# Side-chain swaps in a minibinder for a YolD-like protein

The target is a YolD-like family protein from Bacillus.

Target sequence: MLPEHVARLNPIIDEQQAEEFEAAIAYAMSVNKPLIFSIYESGVVNQLKGFTQYINYEKKMLHIKELSDDIHFVLLDDIVGVSYD

Starting binder: MRILFRILKNGEPQFIIIVKGRIKIITPTSDGGIPIEFPEVLEPEGSEPVEISEDEAIRRAEEFLESVAPRVRRRLVSLFKKMLKTLREVAAQ

The two are predicted to dock like this:
């Protein structure tokens, strides 16, 4: 059995999942509601709750503002889950 | 839903959407992005705002994005359309 701390490869979401995530982000941006993002980085999935203020497709990046007003810069390719709060 | 259009001093188009008395500002950017803001009041900036249709807003955004961010124009226009559709549906509730 592999140790649980073994780093995992970045998950690959399919095109249908990516479109579903973008639709949810567009909706939440429009109505100013937070989302819960599942973000894969360095073998770990962490959750981030916040408001998407900006999408940049050249940089493939989101600006997500937490309720604390901290701003996170998140790569679109690192998003492996999106849900409503 | 009302859509007002103005051009900022840096040349970026700005779409001011008013829904149920609330202001939402969408400004496609020359570096290939779409920010959104929710100010309490509209501050004077750039050209005088003019009211436009949803179809005209889409055409103006597409024209701008084709000139400044052609690689991502299609995705940005698609995003903008989704946002306007959502706001139109909110306005109809």
């Amino acid at each position: 059995m592999l140790p649980e701390h073994v780093a995992r490869l970045n998950p690959i979401i399919d095109e249908q999942q990516a479109e579903e995530f973008e639709a949810a982000i567009a909706y939440a941006m429009s109505v100013n509601k937070p989302l819960i993002f599942s973000i894969y980085e360095s073998g770990v999935v962490n959750q981030l709750k916040g408001f998407t203020q900006y999408i940049n497709y050249e940089k493939k990046m989101l600006h997500i503002k937490e309720l604390s007003d901290d701003i996170h810069f998140v790569l679109l390719d690192d998003i492996v889950g999106v849900s409503y709060d | 839903m009302r859509i007002l259009f103005r051009i900022l001093k840096n040349g970026e188009p700005q779409f001011i959407i008013i829904v149920k008395g609330r202001i939402k500002i969408i400004t496609p950017t020359s570096d290939g992005g779409i920010p959104i803001e929710f100010p309490e009041v509209l501050e004077p900036e750039g050209s005088e705002p003019v009211e436009i249709s949803e179809d005209e807003a889409i055409r103006r955004a597409e024209e701008f994005l084709e000139s400044v961010a052609p690689r991502v124009r299609r995705r940005l226009v698609s995003l903008f359309k989704k946002m306007l559709k959502t706001l139109r549906e909110v306005a109809a509730q």

All structures and outcomes here are computed, and none has been confirmed by experiment.

## The binder's strand edge

The K24L+F38S variant is dropped, as it is predicted to bind far worse than the reference, the best design so far and at this point the starting binder. Leu24 settles against target Ser30, which Lys24 only grazes. In the loop after the binder's fourth strand, however, Phe38 rests on target Asn32, and the small Ser38 finds no lasting partner. Losing the ring may be the larger cost, though this trial cannot separate the swaps.

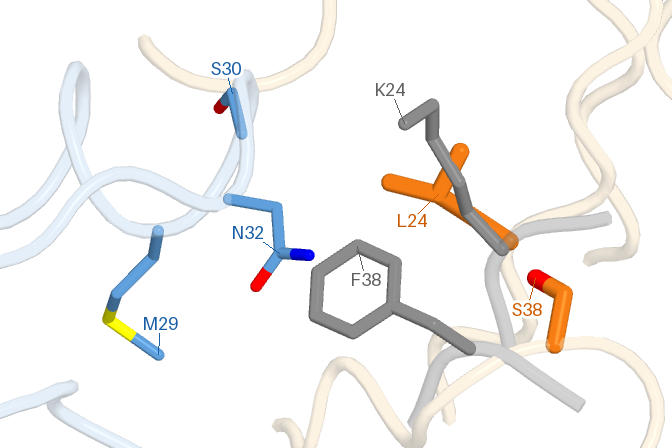
K24L+F38S near target Met29, Ser30 and Asn32, with old side chains in gray, new ones in orange and target residues in blue. These views use one predicted model apiece and draw its polar contacts as dashes; a bond that most other predictions lack is treated as absent in the text.

Put simply, G33S makes the modelled binder stick less tightly than the reference. Gly33 lies in the fourth strand, skimming target Tyr54, Ile55 and Asn56. Serine adds contact with Tyr54, but binder Ile34 loses its backbone hydrogen bond to target Ile55, and binder Asp31 loses links to target Asn56 and Lys59. Even a small side chain seems to disturb the pairing of the two strands.

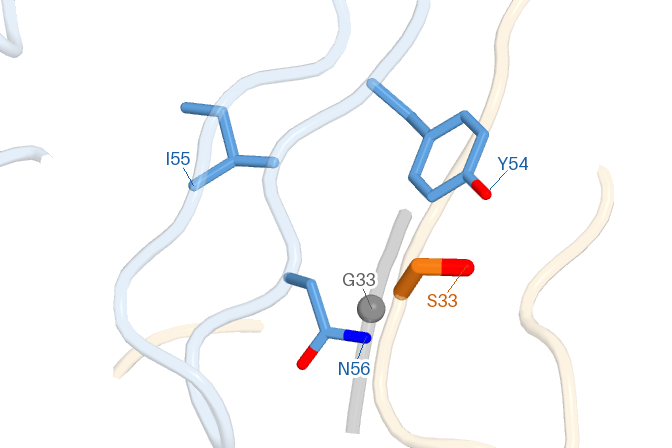
G33S beside target Tyr54, Ile55 and Asn56.

## Loops and their helical neighbors

What R71L+L87K does to predicted binding is weaken it severely. In the reference, the binder's loop residue Arg71 forms a salt bridge with target Glu58, and Leu87 in its second helix lies against target Ser30. The swaps remove a charge from one site and add one to the other. The model cannot place the variant reliably, so the new contacts are unknown.

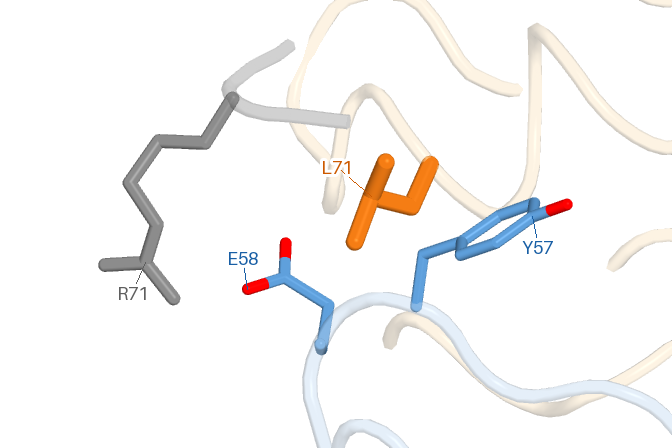
R71L near target Tyr57 and Glu58, with the variant overlaid on the reference pose.

In terms of binding the target, D31Y presumably leaves the binder far inferior to the reference. From its loop, binder Asp31 hydrogen-bonds to target Tyr54 and Asn56 and pairs with the charge of target Lys59. The variant has no dependable docking position. A bulky, neutral ring is probably a poor substitute for a compact carboxylate among these polar partners.

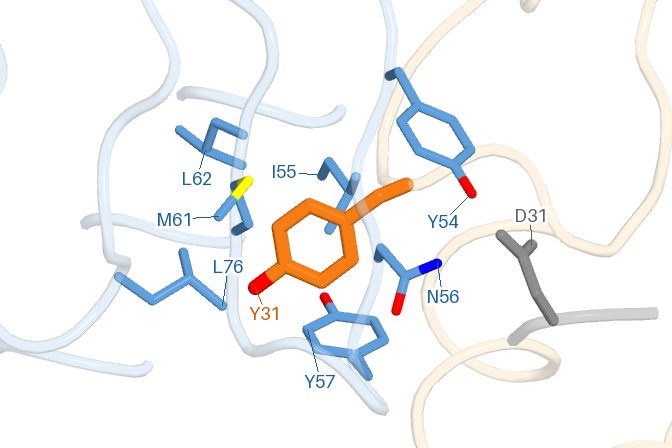
D31Y near target Tyr54, Ile55, Asn56 and Tyr57, with the variant overlaid on the reference pose.

With R71K+R75G, the design is likely a much poorer binder than the reference. Lys71 keeps the positive charge but fails to hold target Glu58. In the second helix, Gly75 gives up nearly all of the contact that Arg75 makes with target Tyr57. Glycine also tends to destabilize helices, so it may both uncover the ring and loosen the binder, although either swap could contribute.

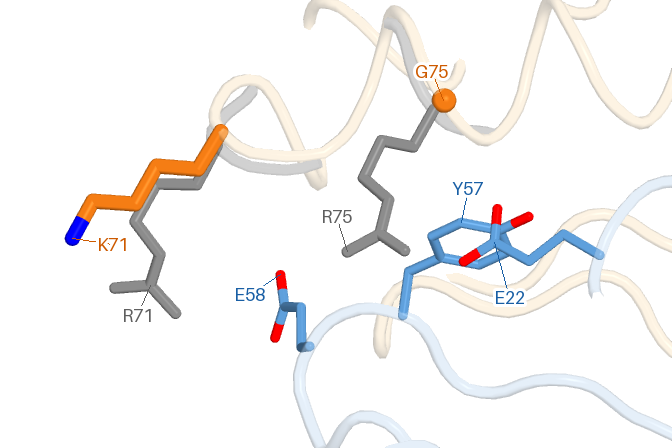
R71K+R75G near target Glu22, Tyr57 and Glu58.

The F38M+R71E variant is also set aside, with weaker predicted binding than the reference. Met38 preserves the contact with target Asn32, whereas Glu71 has no steady partner and may be repelled by target Glu58. Binder Lys24 gains a hold on target Ser30, but binder Met83 slips off target Met29. The share of each swap is unresolved.

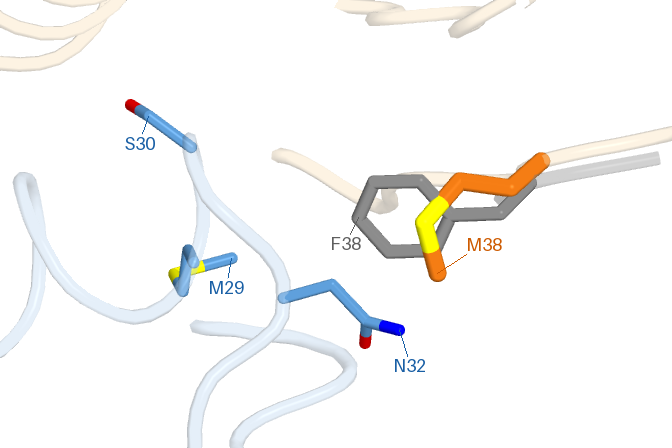
F38M beside target Met29, Ser30 and Asn32.

Put simply, G32S+L87Y is expected to make the binder stick far less tightly. Binder Gly32 opens the fourth strand with a backbone hydrogen bond to target Tyr57, while Leu87 meets target Ser30. Both swaps add bulk, and no trustworthy complex emerges. Position 32 may need glycine's size or backbone freedom, but Tyr87 could equally be responsible.

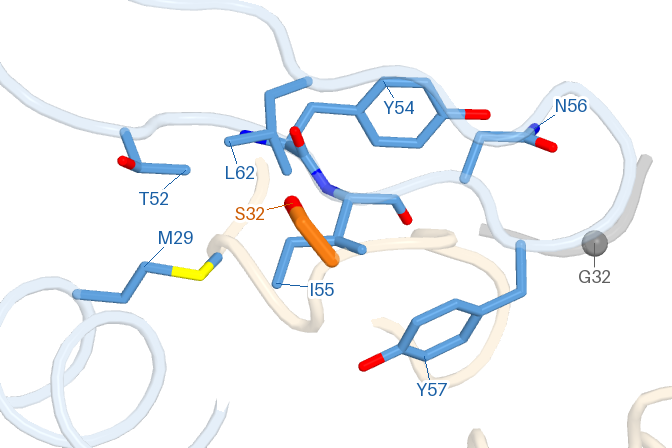
G32S near target Tyr54, Ile55, Asn56 and Tyr57, with the variant overlaid on the reference pose.

## Strands facing target Gln53 and Tyr54

What I36H does to modelled binding is weaken it greatly. Ile36, in the binder's fourth strand, nestles against target Met29 and Gln53 and pairs with the Gln53 backbone. Histidine still touches Gln53 and gains hydrogen bonds to target Asn32 and the Thr52 backbone, but it loses both the Met29 contact and the backbone pairing. The new polar bonds apparently cannot replace that nonpolar fit.

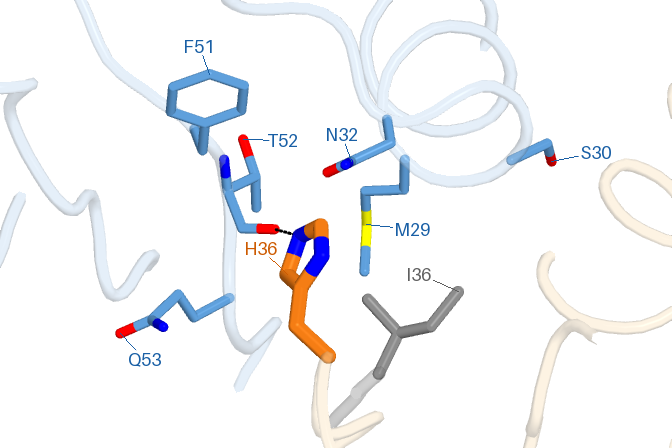
I36H among target Met29, Asn32, Thr52 and Gln53.

For target binding, I36W presumably puts the binder far below the reference. Trp36 retains the backbone pairing with target Gln53, leans on target Asn32 and hydrogen-bonds to the backbone of target Met29. Like histidine, it no longer packs against Met29, which suggests that this site suits a compact aliphatic group better than a ring.

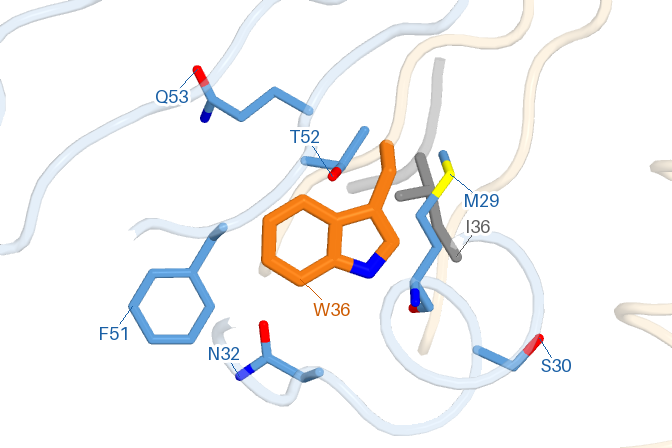
I36W among target Met29, Asn32, Thr52 and Gln53.

T29W+L87N likely yields a much poorer binder than the reference. Thr29, in the binder's third strand, only brushes target Tyr54, and Leu87 supplies a nonpolar contact with target Ser30. Tryptophan could crowd the first site and asparagine could weaken the second, but the variant's placement is too uncertain to tell.

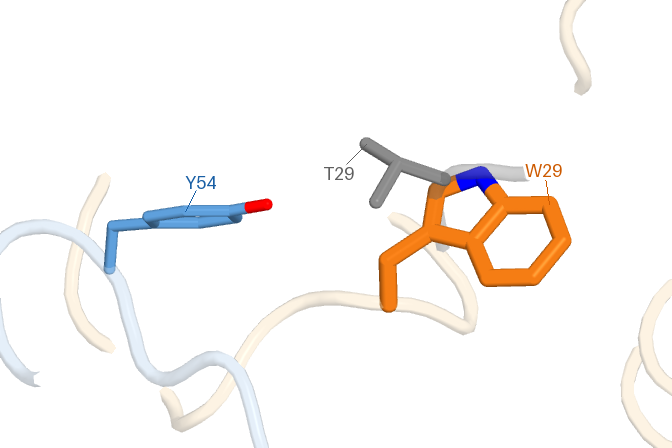
T29W near target Tyr54, with the variant overlaid on the reference pose.

## The helical face and adjoining strands

The T86I variant is a keeper, predicted to bind better, and becomes the reference. Thr86 in the binder's second helix rests on target Tyr27 and Ser30. Isoleucine keeps both contacts and reaches target Ala26, so replacing a hydroxyl with more hydrocarbon plausibly improves the fit against this helix. The salt bridges from binder Asp31 and Arg71 drop out, as does a hydrogen bond from Asp31 to target Asn56. Their loss alone therefore need not explain a poorer outcome in other variants.

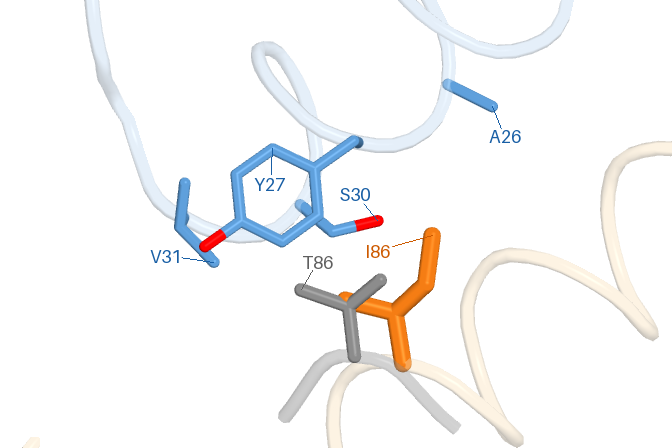
T86I against target Ala26, Tyr27, Ser30 and Val31.

Put simply, G32N+K82N makes the modelled binder stick much less tightly than the new reference, and it has no reliable docked arrangement. In the reference, binder Lys82 in the second helix has only marginal contact with target Glu22, while Gly32 bonds to the backbone of target Tyr57. Suspicion falls more on the loss of glycine, although the swaps are not tested separately.

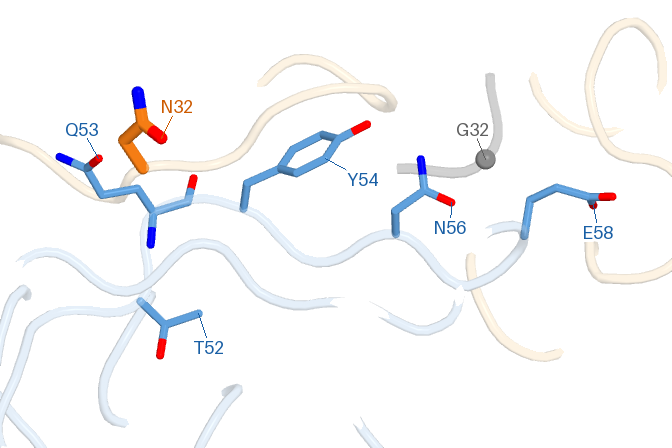
G32N near target Tyr54, Asn56 and Glu58, with the variant overlaid on the reference pose.

What I36L does to predicted binding is weaken it. Leu36 keeps the contact with target Met29 and the backbone bond to target Gln53, but no longer packs against Gln53. The setback is smaller than with either ring, consistent with a need for an aliphatic side chain. Isoleucine's branch near the backbone, which favors strands, may account for its remaining advantage.

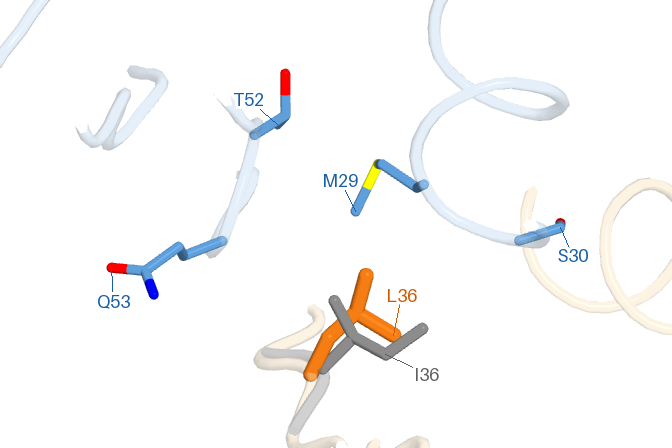
I36L among target Met29, Ser30, Thr52 and Gln53.

In terms of binding, G32D+I86Y presumably makes the design far inferior to the reference. The swaps put a charge in place of binder Gly32, next to target Tyr57, and a large ring where Ile86 fits against target Ala26, Tyr27 and Ser30. Either could be disruptive, and the model settles on no convincing complex.

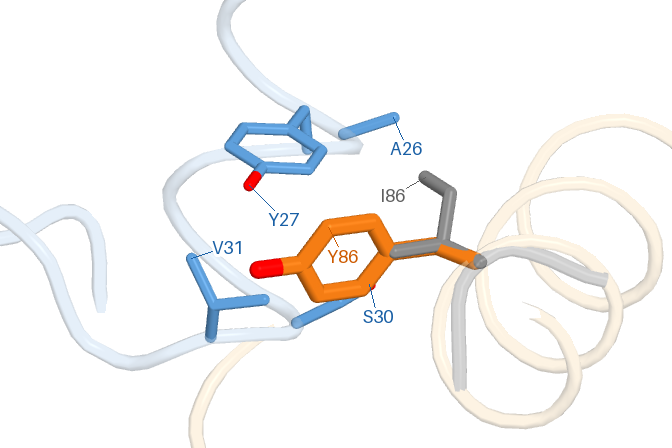
I86Y near target Ala26, Tyr27, Ser30 and Val31, with the variant overlaid on the reference pose.

With P28V, the design is likely a far poorer binder than the reference. Neither proline nor valine at this third-strand position makes lasting contact with the target, yet binder Gly32 loses its backbone bond to target Tyr57. The effect appears indirect: proline's rigidity may set the shape of the loop that follows.

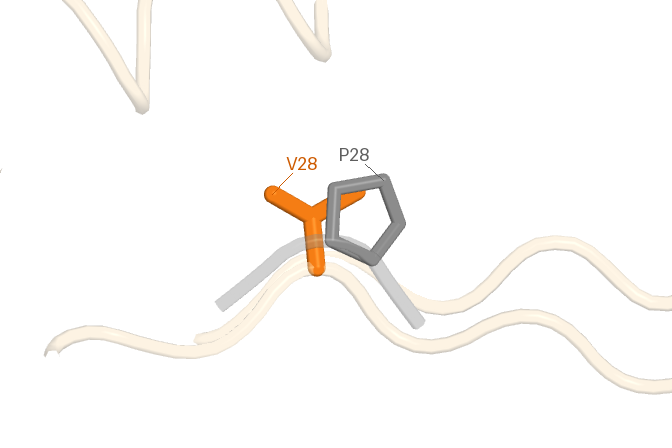
P28V, with no target residue close enough to be drawn.

The M83Q variant is dropped because its predicted binding is far worse. Met83, in the binder's second helix, lies against target Met29, whereas the similarly sized but polar glutamine only skims target Ala26, Met29 and Ser30. Binder Thr29 gains a hydrogen bond to target Tyr54 and binder Arg71 regains its salt bridge, but these apparently cannot offset the lost hydrophobic contact.

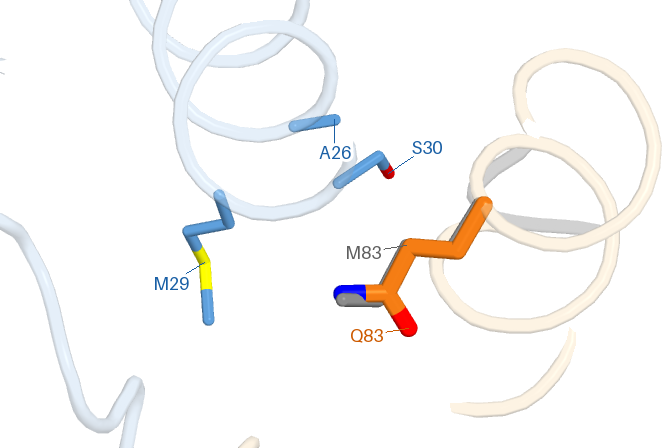
M83Q facing target Ala26, Met29 and Ser30.

Put simply, K24N+P35R is predicted to make the binder stick more tightly, and both swaps are carried forward. Asn24 grazes target Ser30 as lysine does, and Arg35 lies on target Tyr54 as proline does. Nearby, binder Thr29 now packs and hydrogen-bonds with Tyr54, and binder Asp31 recovers a bond to target Asn56. Contacts fade between binder Ile36, Ile86 and Leu87 and target Gln53, Ala26 and Ser30, respectively. Removing proline may relax the fourth strand, but the direct contacts do not explain the gain, and neither swap can be credited alone.

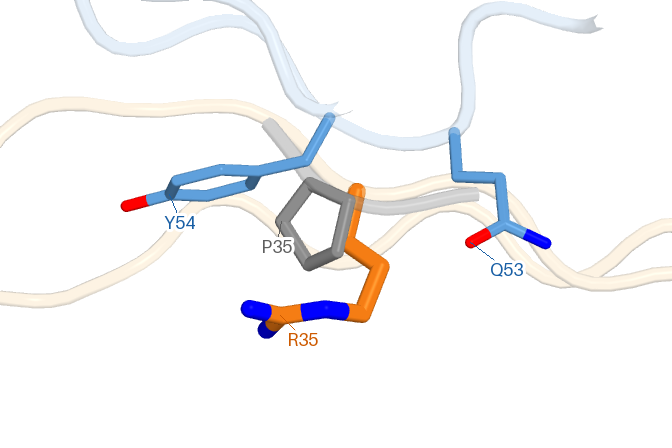
P35R beside target Gln53 and Tyr54.

## What the target wants from a binder

The best design carries K24N+P35R+T86I and is predicted to bind far better than the start, with a confidently modelled interface.

Final binder: MRILFRILKNGEPQFIIIVKGRINIITPTSDGGIRIEFPEVLEPEGSEPVEISEDEAIRRAEEFLESVAPRVRRRLVSLFKKMLKILREVAAQ

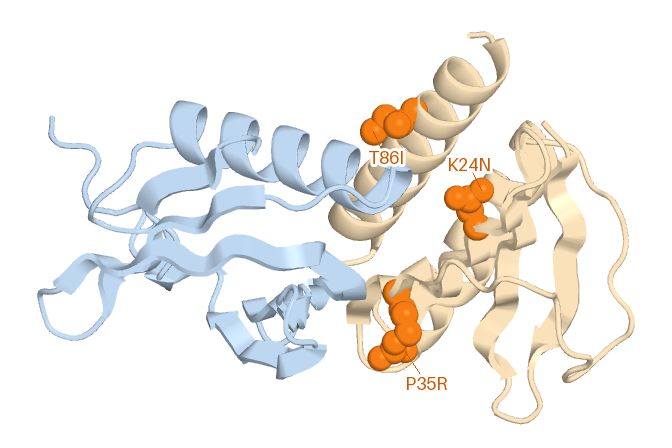
The final complex, with the target in pale blue, the binder in pale orange and side chains that differ from the start as orange spheres.

The predictions favor a binder strand paired with the target's edge, through backbone bonds from binder Gly32, Ile34 and Ile36 to target Tyr57, Ile55 and Gln53. They favor glycine at binder position 33 and probably at 32, though the latter is changed only alongside other swaps. Just before this strand, Pro28 appears to provide support, and Asp31 supplies a small acidic group for target Tyr54, Asn56 and Lys59. Binder Thr29 and Arg35 also rest on Tyr54.

Against the target's helix, the predictions favor medium-sized nonpolar side chains: binder Ile36 and Met83 on target Met29, and binder Ile86 on target Tyr27 and Ser30. Binder Leu76 and Leu79, never varied, extend this surface toward target Tyr57, Ile55 and Ala26. Around it, binder Arg71 and Arg75 pair with target Glu58 and Glu22, and binder Phe38 covers target Asn32. Their individual importance, like that of binder Leu87, remains unsettled.

The clearest things to avoid in the binder are rings at positions 31 and 36, a polar replacement for Met83, a side chain at 33 and the loss of Pro28. In these models, extra hydrogen bonds do not appear to make up for disturbed strand pairing or lost packing on target Met29.